The site on the chaperone Skp from Bacteroidota posed a problem of mixed chemistry: its helices offered tyrosine rings and a few aliphatic side chains amid many glutamines and charged residues. A binder had to find something to bury there while accommodating the polar groups around it. All structures and binding changes described here were computed by a model, not measured at the bench.

The target sequence: MPLMVFSQDLKVGYIDAEQIMMAMPEIADIEKQMSEYNAQNTKYLQEMEAEIQKEEAKYKEMEATATATMKADQEAKIQTLYQRYQTTVRTIQQDAQQKQASLLKPVQERVVKAIESVGSKNNYLFILDKNTMIYKSAKTVDVTALVKKELNIK

The starting minibinder, 89 residues long and the first template: MIKIYELRQPDKRYIFEVELPGESDDAFKILKILVFDEKNGGESSVIDLDEDEKEFVNYHYRLLRSSGIDADDAIERVLRVIAMLKRSQ

Backbone model:
């Protein structure tokens, strides 16, 4: 009775997930939405800067004639406006990061589903992200094109 | 490339030594900040930025640049904010 050796057909794929994400048709619209969001925020910051410049001009007008107390009060007002400006920029940064993540989440989910579909249909044991691999042999299969086809993207 | 920015205020003068962004970079670096106290014989001191202030510089510059503001103007606006905030400290 011959020795039975079970040959496992272990298919290992890899994918450039970043390349797939950047090729998704939703990316252009997300970039547009983020650009419009940042433009609105920059306009708001410009309005705050105009208020600061107005108060700085008032300080300069009063510099030679106002009392020391009046000048100190105006300086404190200007400092408060700059602190609000910095706080506003930091809030905008946090909000922009959250907005972008929210917009990208459904795109990421579509990509994951496509990878899972390709893996299941083609009997892959693993599909690994190219960027997490230190080494890959010529026996591993690049499935990036298959996943692009699954997503109907170029 | 290093560029020097000067910002004059009634009692103080700020000198910023700035490393400009390269072609592929979207950030500039503040290498050194000198403040001269014009009231007290022109004494100078060095101001340091903490990590939160560095993050503010980077983000605010990128925000201004993404909105179409040229690099030099964006840098000057960021530096003006830093100078005013440090003045109160």
């Amino acid at each position: 009775m011959p020795l039975m050796v079970f040959s496992q057909d272990l298919k290992v794929g890899y994918i450039d997930a970043e390349q797939i994400m950047m090729a998704m048709p939703e990316i252009a619209d997300i970039e547009k939405q983020m650009s419009e969001y940042n433009a609105q925020n920059t306009k708001y910051l410009q309005e705050m800067e105009a208020e600061i410049q107005k108060e700085e001009a008032k300080y300069k007008e009063m510099e030679a004639t106002a009392t020391a107390t009046m000048k100190a009060d105006q300086e404190a007002k200007i400092q408060t406006l700059y602190q609000r400006y910095q706080t506003t920029v930091r809030t905008i940064q946090q909000d922009a990061q959250q907005k972008q993540a929210s917009l990208l989440k459904p795109v990421q989910e579509r990509v994951v589903k496509a990878i899972e579909s390709v893996g299941s249909k083609n009997n892959y044991l693993f599909i690994l992200d190219k960027n997490t691999m230190i080494y890959k042999s010529a026996k591993t299969v690049d499935v990036t094109a298959l996943v692009k086809k699954e997503l109907n993207i170029k | 490339m290093i560029k020097i920015y000067e910002l004059r205020q009634p009692d103080k003068r700020y000198i910023f030594e700035v490393e400009l962004p390269g072609e592929s970079d979207d950030a500039f670096k503040i290498l050194k900040i000198l403040v001269f106290d014009e009231k007290n014989g022109g004494e100078s001191s060095v101001i340091d930025l903490d990590e939160d202030e560095k993050e503010f510089v980077n983000y605010h510059y990128r925000l201004l640049r993404s909105s179409g503001i040229d690099a030099d103007d964006a840098i000057e606006r960021v530096l003006r904010v830093i100078a005013m905030l440090k003045r109160s400290q």

Each variant was compared with the template, the best design up to that point. Replaced residues are the binder's, and their partners are the target's unless stated otherwise.

Leu64→Val altered a residue of the binder's first helix that grazed Thr42. The predicted interaction lost much of its strength against the template. No reliable complex emerged, and so light a contact hardly explained it; valine's β-branch may have suited the helix poorly.

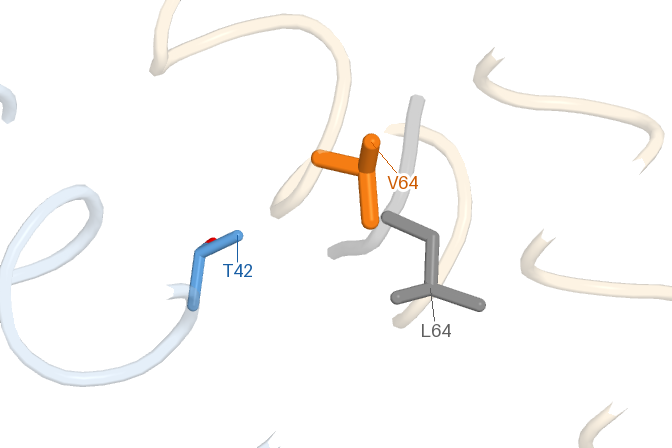
Leu64→Val beside target Thr42, with the old side chain gray, the new one orange and target residues blue. These views use one predicted model apiece and draw its polar contacts as dashes; the text goes by what most predictions agree on, which may be fewer bonds.

Phe56→Ser removed a ring on the same helix that lay against Gln86 and Val89. The replacement reduced predicted affinity. Serine hydrogen-bonded to Gln93, while binder Tyr59 left Val89 and binder Ser67 lost its bond to Thr42. New contacts, here and nearby, apparently could not repay the lost aromatic packing.

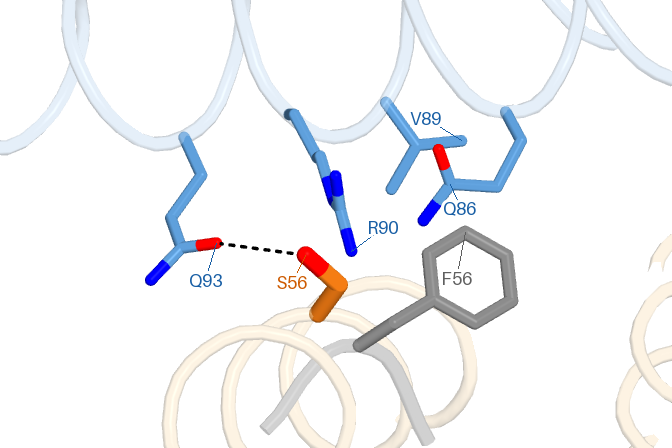
Phe56→Ser with target Gln86, Val89, Arg90 and Gln93.

Asp52→Ser + His60→Val changed two first-helix residues: the aspartate brushed Arg90, and the histidine hydrogen-bonded to Tyr85 and rested on it and Val89. Modelled binding was sharply down. The complex could not be placed with confidence. Losing histidine's bond and ring was a plausible cause, but neither replacement was tested alone.

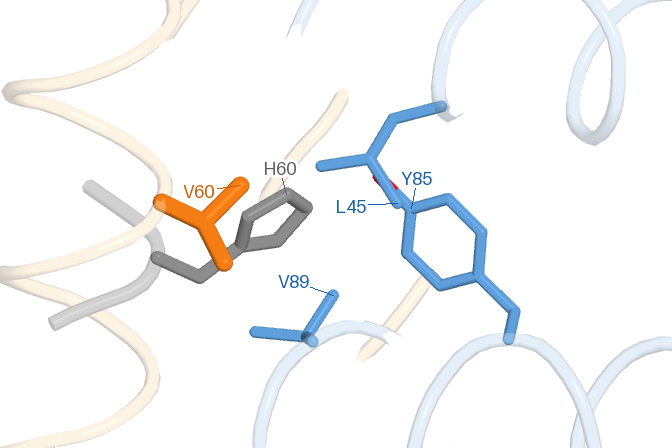
His60→Val with target Leu45, Tyr85 and Val89.

Ser67→Ala took the hydroxyl from a first-helix residue that hydrogen-bonded to Thr42 and packed against it. In the model, binding moved neither up nor down to any real degree. Alanine kept the packing, suggesting that the bond added little, and the template retained serine.

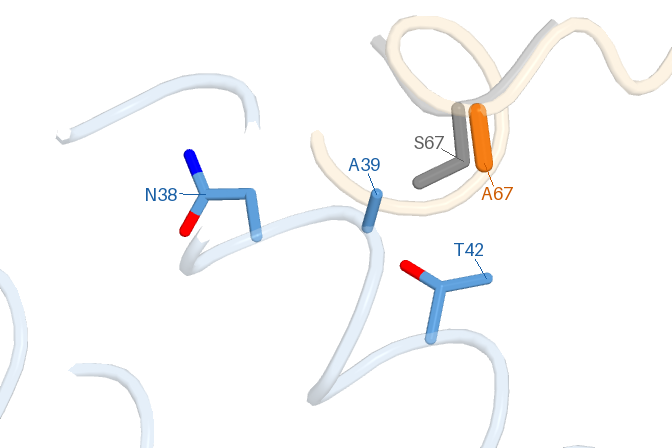
Ser67→Ala with target Asn38, Ala39 and Thr42.

Phe56→Lys put a flexible cation in place of the ring on Gln86 and Val89. This variant showed far poorer predicted binding. It gave no trustworthy arrangement; presumably lysine covered that surface badly and brought its charge too near Arg90.

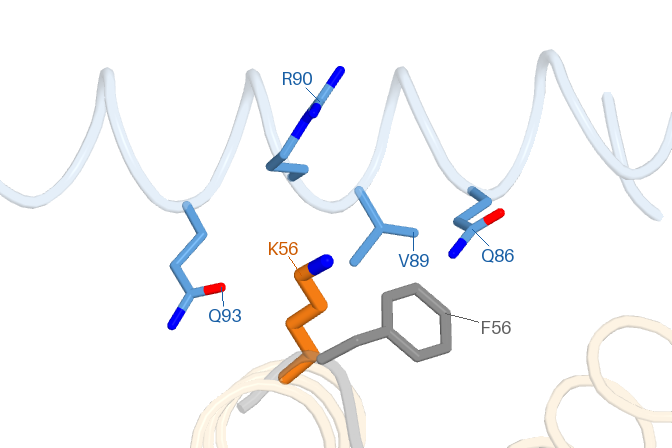
Phe56→Lys with target Gln86, Val89, Arg90 and Gln93.

Met84→Ile changed a residue of the second helix that leaned on Tyr82. The computed interaction became much weaker than the template's. The model found no convincing complex, perhaps because bulk branching so close to the backbone crowded the approach to the target.

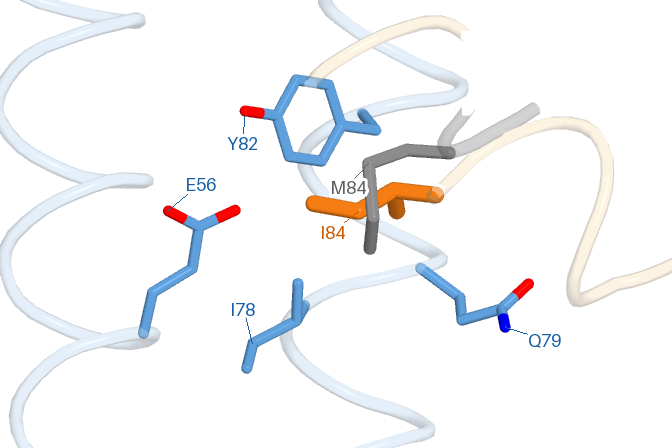
Met84→Ile with target Glu56, Ile78, Gln79 and Tyr82.

Arg80→Glu reversed a charge on the second helix, where arginine only skimmed Gln53 and Tyr82. The replacement greatly reduced expected affinity. No dependable placement remained. With the target's Glu49 and Glu56 in this region, repulsion between carboxylates was the likely reason.

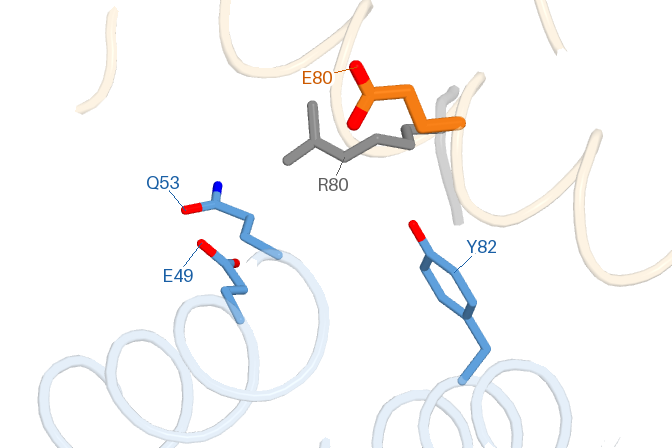
Arg80→Glu with target Glu49, Gln53 and Tyr82.

Asp52→Phe + Phe56→Gln added a ring at the position brushing Arg90 and removed the one on Gln86 and Val89. Predicted binding was down against the template. Both new residues packed against Arg90, and the glutamine hydrogen-bonded to Gln86. Binder Arg87 gained a salt bridge to Glu75, but binder Glu55 lost its bond to Gln93. The two effects could not be separated, though the result fitted a need for the ring at position 56.

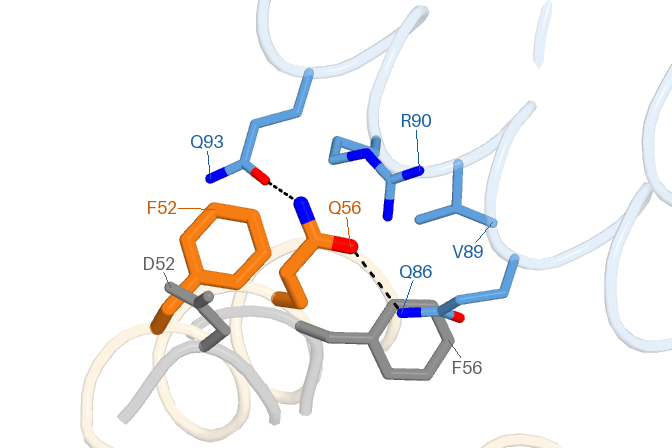
Asp52→Phe + Phe56→Gln with target Gln86, Val89, Arg90 and Gln93.

Tyr59→Leu shortened a first-helix side chain that spanned Val89, Ile92 and Gln93. According to the model, binding moved downward. Leucine kept only Gln93, and despite some new contacts elsewhere, binder Leu85 came off Gln83 and Gln86. Tyrosine's reach across the two aliphatic residues probably helped seat the helix.

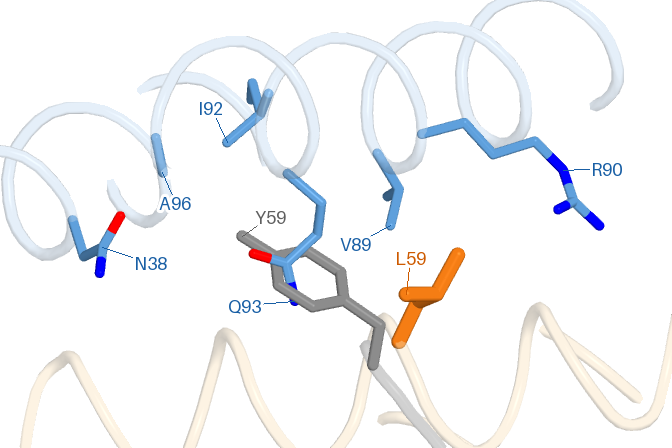
Tyr59→Leu with target Asn38, Val89, Arg90, Ile92, Gln93 and Ala96.

Ser88→Asn enlarged a residue at the end of the second helix that rested against Gln79. The variant showed essentially unchanged predicted binding. Asparagine made only glancing contact with Gln79, so this edge seemed to contribute little, and serine stayed.

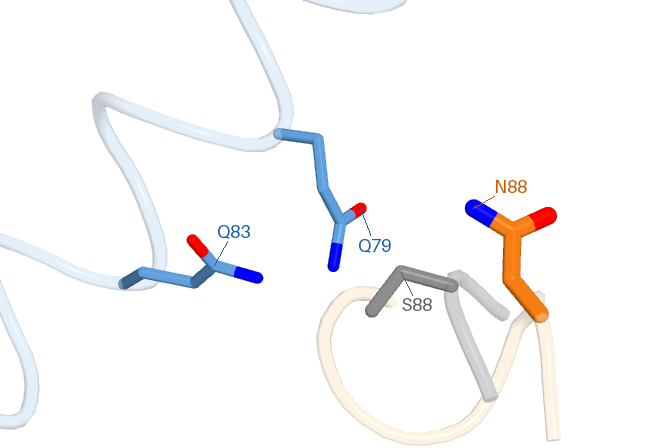
Ser88→Asn with target Gln79 and Gln83.

Arg80→Lys kept the positive charge at the position skimming Gln53 and Tyr82. The modelled interaction gained strength, and this variant became the template. Lysine formed a salt bridge with Glu56 that arginine had not made. Taken with the glutamate result, this suggested that the acidic patch favored a cation, and that the shorter one fitted better.

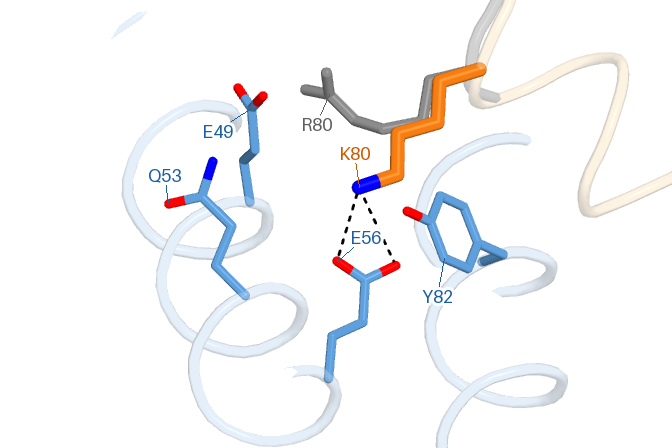
Arg80→Lys with target Glu49, Gln53, Glu56 and Tyr82.

Ile69→Arg introduced a charge at a loop position with no persistent target contact. The replacement was about neutral for predicted affinity and was not kept. Arginine did form a salt bridge with Glu49, but binder Arg77 already served that carboxylate, and a second exposed partner may have added little.

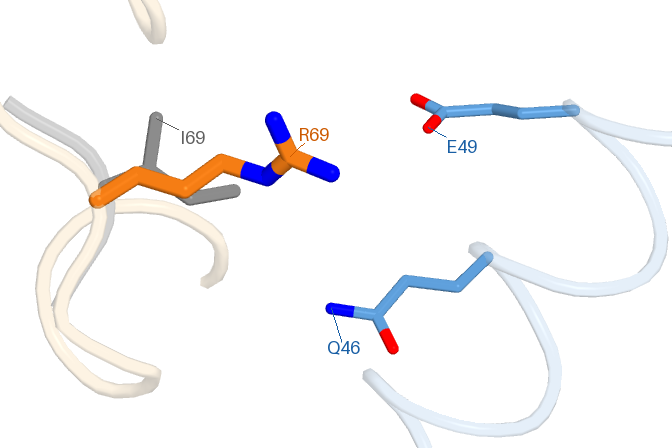
Ile69→Arg with target Gln46 and Glu49.

Met84→Gly removed the side chain lying on Tyr82, at a residue whose backbone now hydrogen-bonded to Gln79. Computed binding was up, making this the new template. Glycine scarcely touched either partner. Elsewhere, binder Asp52 gained a salt bridge to Arg90 and binder Phe56 reached Tyr85, although packing on Ile92 and Gln79 was lost and binder Asp11 neared the like-charged Glu63. Glycine usually destabilizes helices, so the gain may have come from room to settle against the target, which isoleucine would have denied.

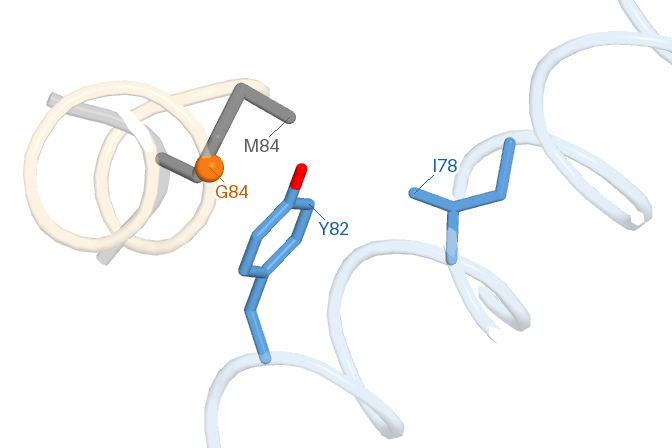
Met84→Gly with target Ile78 and Tyr82.

Gln9→Val + Ile82→Gln changed the first strand and the second helix, at positions lacking any lasting contact with the target. Modelled binding moved upward, and the template took both replacements. Valine lightly touched Glu56 and Tyr82, while glutamine still had no steady partner. The adjoining binder loop engaged, Pro10 packing on Glu56 and Asp11 on the target's Tyr59, though Asp11 also approached Glu75 and some helix contacts lapsed. The loop's added surface may explain the gain, but neither replacement could be credited alone.

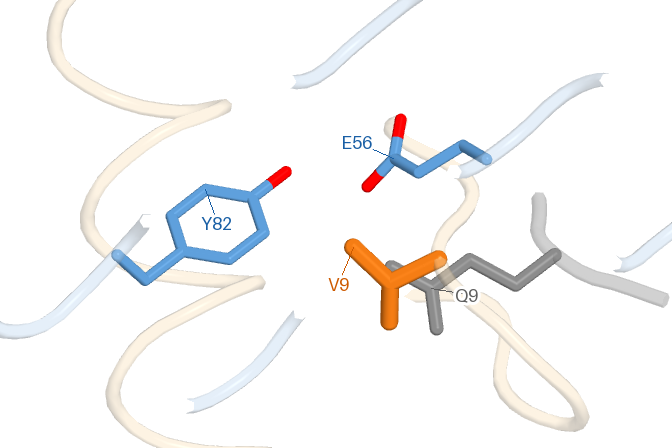
Gln9→Val with target Glu56 and Tyr82.

Leu63→Phe enlarged a first-helix residue nestled among Asn38, Thr42 and Ile92. The variant showed poorer predicted binding than the template. The ring kept those partners and added Asn41 and Leu45, but binder Ser67 lost its hydrogen bond to the Asn38 backbone. The extra bulk probably disturbed a fit that leucine already satisfied.

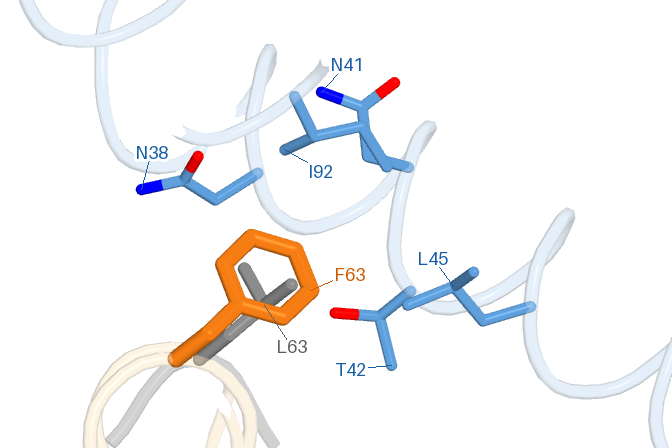
Leu63→Phe with target Asn38, Asn41, Thr42, Leu45 and Ile92.

Phe56→Ala cut back the ring that by then covered Gln86, Val89 and Arg90. The predicted interaction weakened drastically. Alanine touched only Arg90, and the binder shifted, with its Pro10 moving from Glu56 to Glu75 and its Asp11 leaving the target's Tyr59. The ring seemed to hold the whole binder in register.

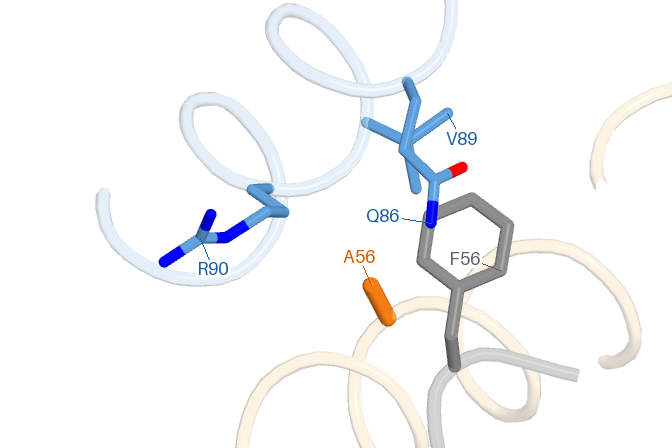
Phe56→Ala with target Gln86, Val89 and Arg90.

The best design carried Gln9→Val + Arg80→Lys + Ile82→Gln + Met84→Gly. Its interface was modelled with confidence, and its predicted binding far exceeded that of the start.

The final sequence: MIKIYELRVPDKRYIFEVELPGESDDAFKILKILVFDEKNGGESSVIDLDEDEKEFVNYHYRLLRSSGIDADDAIERVLKVQAGLKRSQ

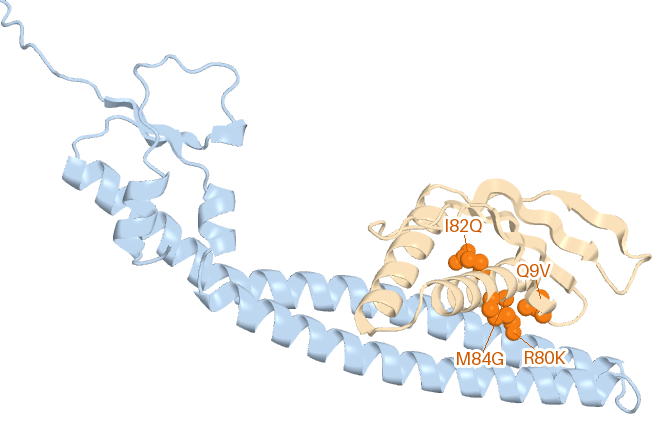
The final complex, with the target pale blue, the binder pale orange and side chains that differ from the start as orange spheres.

For this target, the predictions favored aromatic residues at binder positions 56 and 59, covering Val89 and its neighbors, with leucine at 63 and 64 beside Thr42. Binder His60 on Tyr85 looked worth keeping, though it was changed only in a pair. On the second helix they favored lysine at 80, facing Glu56, and glycine at 84. Binder Glu55, Arg77, Val81, Leu85 and Arg87 also made contacts but went untested. Valine at 9 with glutamine at 82 was favored jointly, alongside loop packing on the target's Glu56 and Tyr59, while positions 67, 69 and 88 tolerated the changes tried. The predictions argued against small or polar residues at 56, leucine at 59, a ring at 63, β-branching at 64 or 84, and an acid at 80.